Fitting a nanobody to the endoribonuclease YbeY

A protein surface that mixes acidic side chains with exposed hydrophobic ones poses a chemical problem: a binder must cover the greasy patches without stranding the charges away from water. Endoribonuclease YbeY from an Anaerolineae bacterium presented such a site, spread over strands, helices and a loop. All structures and binding effects described here were computed, and none was checked by experiment.

Target sequence: MPLEIDVQIDEVFEEQVALDGLRAAVEVTLLREGITSAGVSVMVGSDDLLHQLNLDYRGIDAPTDVLSFSAQEDAEDAAAQFVIAPEALEFLGDVVISFPYAARQASAAGHSTAREMHLLAIHGTLHLLGYDHATAEEEAVMWAKQDEILASLPAEE

Starting nanobody: QVQLQESGGGLVQAGGSLRLSCAASGYRVIILISGWYRQAPGKEREFVAAIRLVGYTFYADSVKGRFTISRDNAKNTVYLQMNSLKPEDTAVYYCAARGARRGAPVYWGQGTQVTVSS

Residues were numbered sequentially along each chain, without an antibody numbering scheme. The nanobody began with CDR1 beside a target helix, CDR2 across the strands, and framework residues against the loop around target F82. Each step made several swaps in the parent, the best design up to that point.

The first step combined Y56R in CDR2 with R101A in CDR3, and predicted affinity rose. Tyrosine 56 had rested against target D6, S41 and F91. Arginine kept the F91 contact, formed salt bridges with target E4 and D6, and hydrogen-bonded to the backbone of E4 and V40. Position 101 only grazed the target in either form, so the charge pairing was the likelier cause. Both swaps were kept.

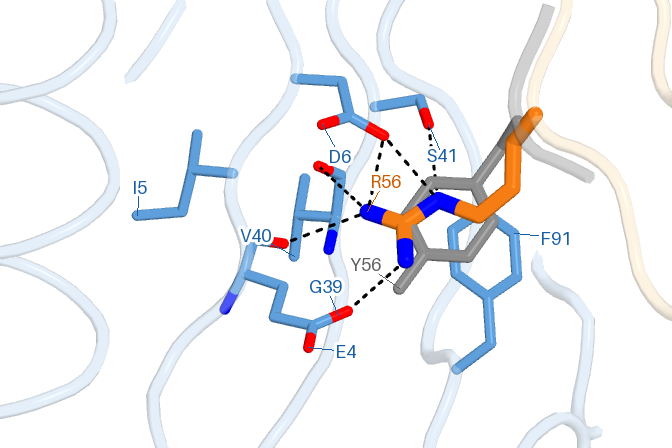
Y56R near target E4, D6, V40 and F91, with the old side chain gray, the new one orange and target residues blue. These views use one predicted model apiece and draw its polar contacts as dashes; the text counts only contacts that most of the models share.

With G55Y and F58I in CDR2, predicted binding was greatly reduced. The tyrosine reached target Q8, but isoleucine lost the contacts that the phenylalanine ring had made with target E87, A88 and F91. The salt bridge from framework K64 to target E87 also disappeared. A shorter, branched side chain probably could not cover this patch.

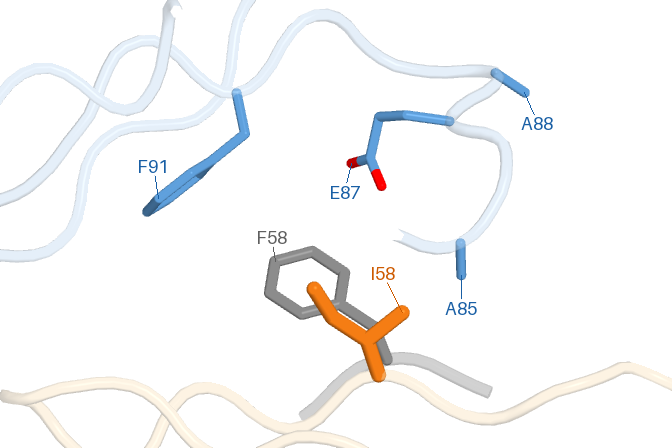
F58I with target A85, E87, A88 and F91.

R28L in CDR1 and L53K in CDR2 made the nanobody far less likely to bind, by the model. In the parent, residue 28 made a backbone hydrogen bond to target Q52, and binder L53 lay against target M43 and L53. The variant could not be placed reliably, so the idea that lysine's charge was unwelcome among hydrophobic neighbors remained conjecture.

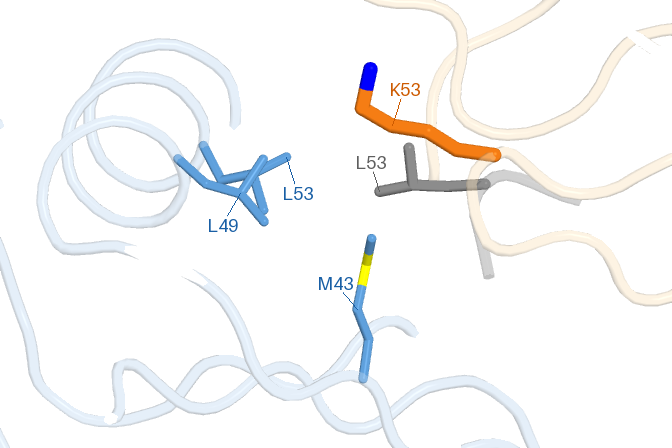
L53K, with the variant laid onto the parent's pose, near target M43, L49 and L53.

Next came R52W and R56G in CDR2, and predicted affinity fell sharply. Tryptophan touched target A71 and F91 but could not replace the salt bridges from R52 to target D74 and D94. Glycine surrendered those to target E4 and D6. Leaving so many acids without partners plausibly explained the loss.

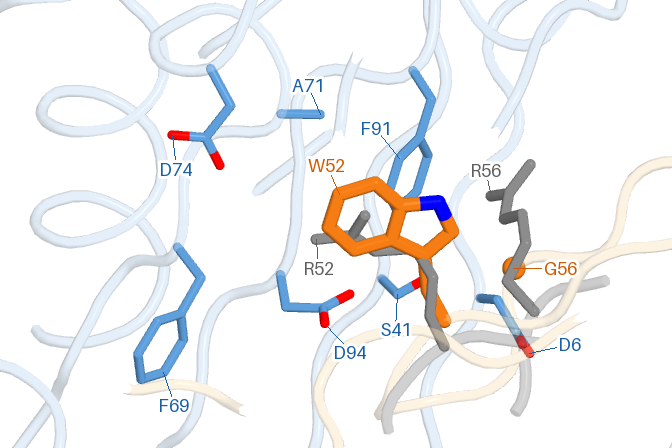
R52W and R56G with target D6, A71, D74, F91 and D94.

Pairing V54Y in CDR2 with V106Y in CDR3 also brought a large drop in predicted binding. Tyrosine 54 kept target M43, reached V96 and made a backbone hydrogen bond to Q8, but lost S41 and D94. Tyrosine 106 met target Q81. Binder L53 lost both its hydrophobic partners, suggesting that the ring at 54 had crowded its neighbor.

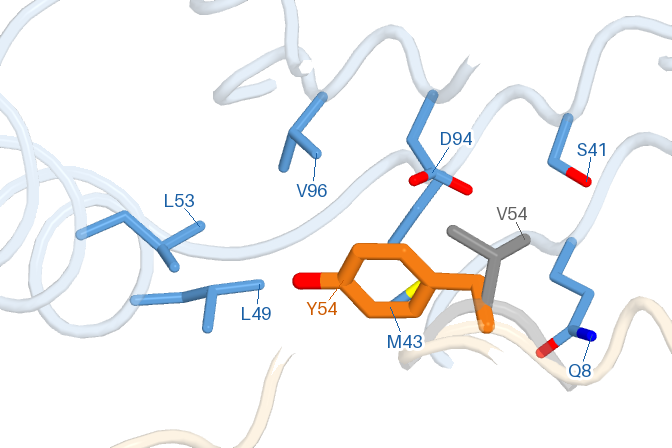
V54Y among target Q8, S41, M43, D94 and V96.

I30T in CDR1 and L53Y in CDR2 left predicted binding essentially unchanged. Threonine gave up contact with target Q52 but added a hydrogen bond to D56, while tyrosine exchanged target M43 and L53 for L49. Gains and losses apparently balanced, and the parent was retained.

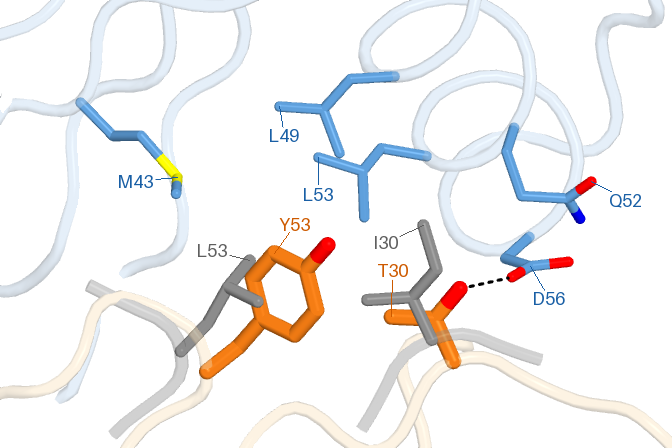
I30T and L53Y beside target M43, L49, Q52, L53 and D56.

After R56I in CDR2, with A101D and R102W in CDR3, the model judged binding much less likely. Isoleucine touched target D6, S41 and F91 without pairing with any acid. Aspartate found no lasting partner, and tryptophan traded a salt bridge to target E73 and a hydrogen bond to Y57 for simple contact with E73. The nanobody shifted, pulling I30 off the target helix. Losing positive charge and adding negative charge probably suited this acidic surface poorly.

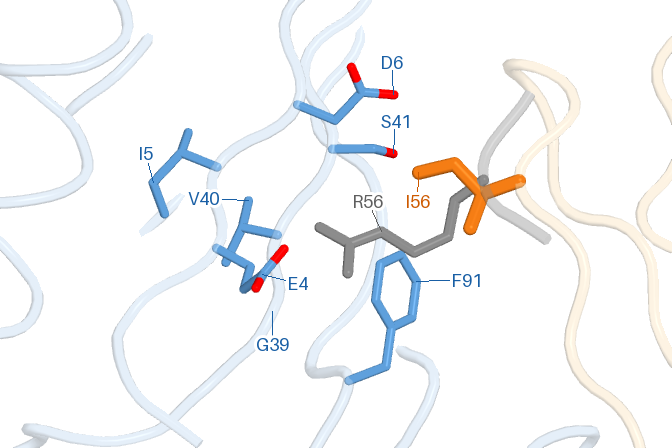
R56I with target E4, D6, S41 and F91.

The adjacent CDR2 swaps L53F and V54N lowered predicted affinity steeply. Phenylalanine left target M43 and L53 for F69 and D94, while asparagine kept only M43 of valine's partners. Since a ring at 53 had been tolerated earlier, the polar amide at 54 was the stronger suspect.

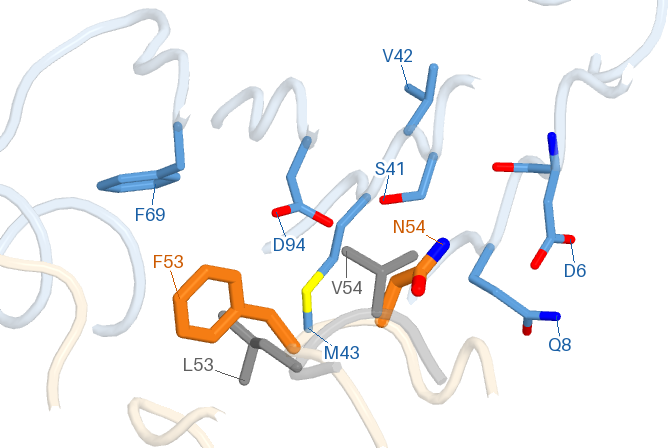
V54N and L53F with target S41, M43, F69 and D94.

V54N was then combined with R98N and G103Y in CDR3, and predicted binding was greatly reduced. This time asparagine 54 hydrogen-bonded to target S41 and the D6 backbone, though it still lost D94. Position 98 gave up its salt bridge to target D74, and tyrosine 103 found no stable contact. Hydrogen bonds that merely replace those to water often gain little, and these apparently could not offset the losses.

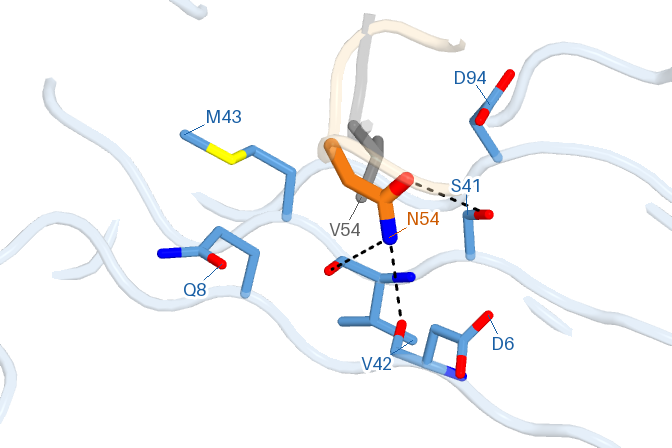
V54N near target D6, S41, M43 and D94.

Predicted affinity fell with R28S in CDR1, F58M in CDR2 and G103T in CDR3. Residue 28 lost its backbone hydrogen bond to target Q52, and threonine made no lasting contact. Methionine held target E87 and F91 but lost A88. Its flexible chain may have been a partial substitute for the ring, preserving more than isoleucine had.

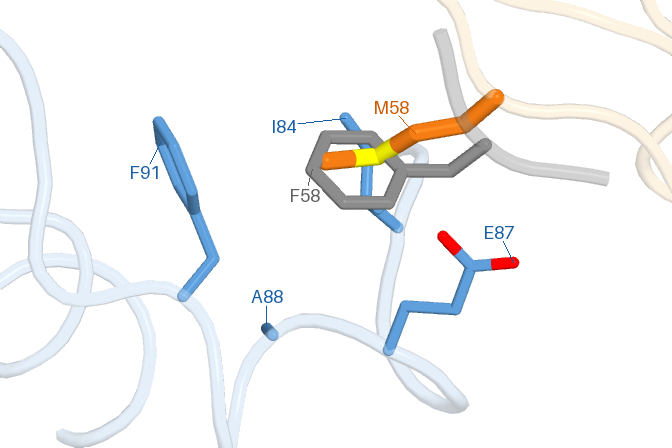
F58M with target E87, A88 and F91.

V29A in CDR1, V54L in CDR2 and R102P in CDR3 made the nanobody more likely to bind, by the model. Leucine kept valine's partners, added target V42 and V96, and made a backbone hydrogen bond to Q8. Binder R52 and L53 both gained contact with target F69. Proline stayed against target Y57 without arginine's polar bonds, and residue 29 remained marginal. A closer fit of CDR2 may have helped, though no swap was tested alone. All three entered the parent.

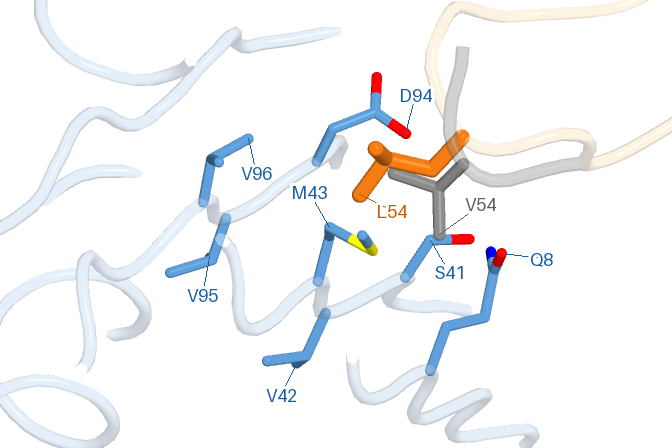
V54L among target Q8, S41, V42, M43, D94 and V96.

With A100V and V106I in CDR3, predicted binding was improved. Alanine 100 had only brushed target D56, Y57 and F69, whereas valine sat against all three, probably filling a gap beside the aromatic rings. Isoleucine 106 touched target A80 and F82 just as valine had, so position 100 offered the clearer explanation. Both swaps were carried forward.

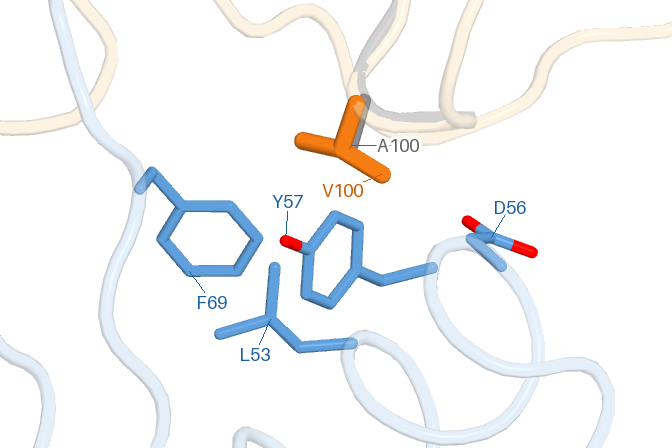
A100V with target L53, D56, Y57 and F69.

A96P and A101T in CDR3 caused a steep fall in predicted affinity. Residue 96 lost target F82, threonine found no steady partner, and binder I30 came away from the target helix. Proline restricts the backbone and lacks an amide hydrogen, so it may have distorted the base of CDR3.

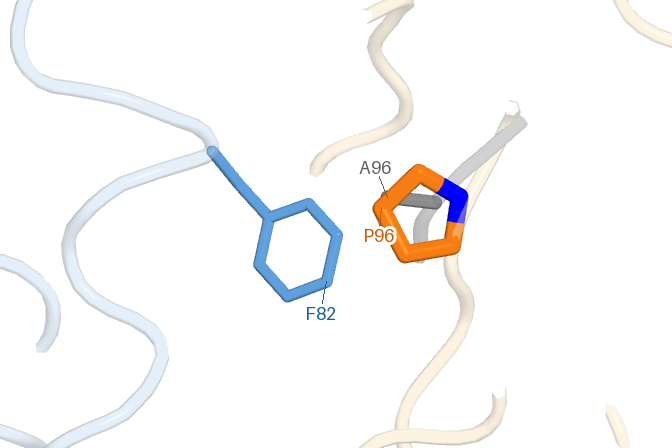
A96P near target F82, with the old binder laid onto the new pose.

The variant carrying L54F in CDR2 and R98Y in CDR3 was less likely to bind, by the model. Phenylalanine reached target L49 but lost S41 and V42, and binder L53 left target F69. Tyrosine replaced the salt bridge to target D74 with a hydrogen bond to D77 and contacts with A78, A79 and F82. Either crowding at 54 or the lost charge could have been responsible.

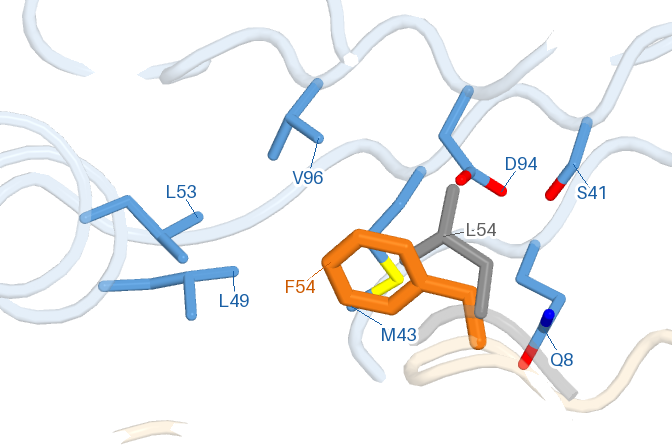
L54F among target S41, M43, L49, D94 and V96.

Y59L in CDR2 and A96V in CDR3 made no appreciable difference to predicted binding. Position 59 stayed at the fringe, and valine touched target F82 as alanine had. This tolerance suggested that proline's backbone effects, more than its size, had mattered at 96. Neither swap was kept.

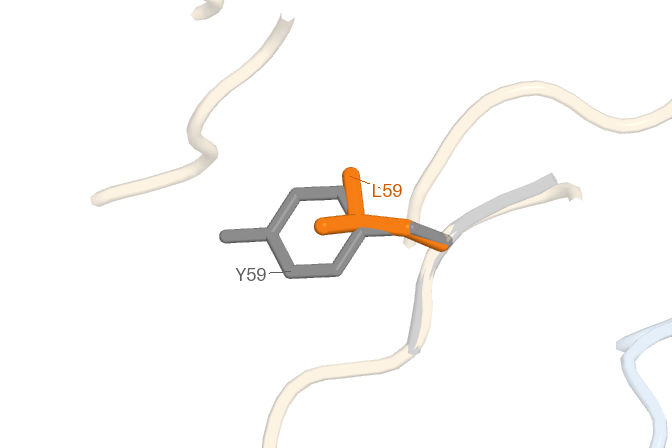
Y59L, with no target residue close enough to be drawn.

Predicted affinity also held level with L54A in CDR2 and I106V in CDR3. Alanine kept target S41 and D94 and made a backbone hydrogen bond to D94, while losing Q8, V42, M43 and V96. Valine kept target F82 but lost A80. New contacts from binder Y37, R52 and L53 may have compensated, so leucine's reach was apparently dispensable. The parent stayed in place.

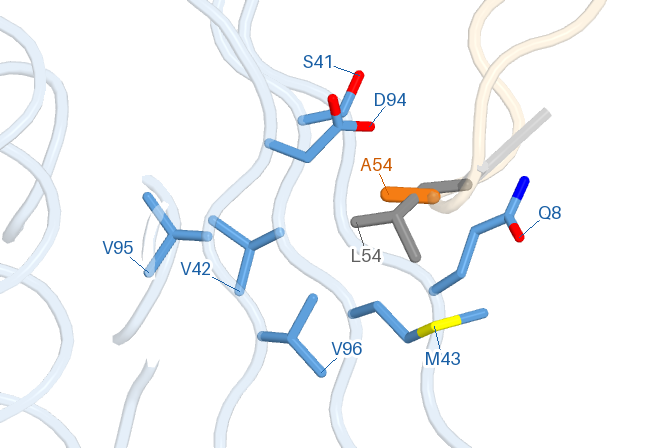
L54A with target S41, V42, M43, D94 and V96.

When I33V in CDR1, R52K in CDR2 and R98N in CDR3 were combined, predicted binding was greatly reduced. Valine still touched target F82. Lysine kept only target F91, losing A71, the D94 salt bridge and a hydrogen bond to the F69 backbone. Asparagine lost its hold on target D74 and A80. Charge alone seemed insufficient at 52, where arginine's broad guanidinium could serve several partners.

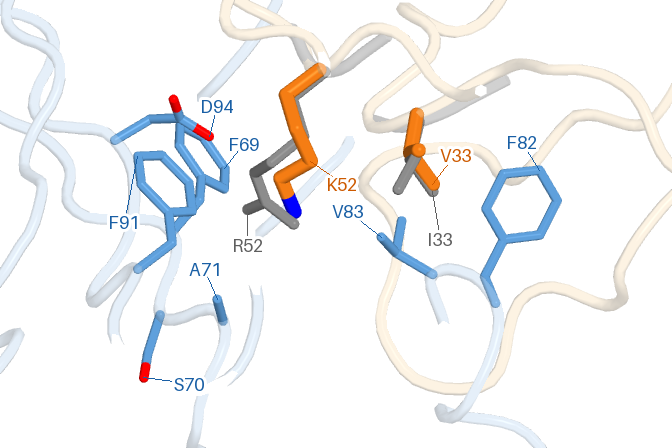
R52K and I33V with target F69, A71, F82, F91 and D94.

The best design came from the twelfth step and carried V29A, V54L, Y56R, A100V, R101A, R102P and V106I. It was far more likely to bind than the start, by the model, and its interface was predicted with confidence.

Final nanobody: QVQLQESGGGLVQAGGSLRLSCAASGYRAIILISGWYRQAPGKEREFVAAIRLLGRTFYADSVKGRFTISRDNAKNTVYLQMNSLKPEDTAVYYCAARGVAPGAPIYWGQGTQVTVSS

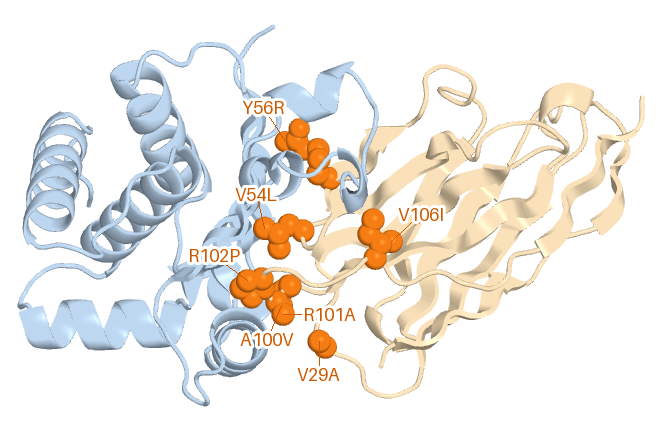
The final complex, with the target pale blue, the binder pale orange and side chains that differ from the start as orange spheres.

Because swaps were always grouped, the preferences of individual positions remained inferences. The predictions favored arginines facing the target's acids: binder R56 at E4 and D6, R52 at D94, and R98 at D74. Between these they favored hydrophobic cover, with a phenylalanine at 58 over target A88 and F91, a small or medium aliphatic residue at 54 on the strands, and valine at 100 against target Y57 and F69. Binder I30 met the target helix, though threonine was tolerated, while I33, A96 and I106 gathered around target F82. The predictions argued against replacing those three arginines or the ring at 58, and against an amide or aromatic ring at 54, proline at 96 and, less certainly, lysine at 53.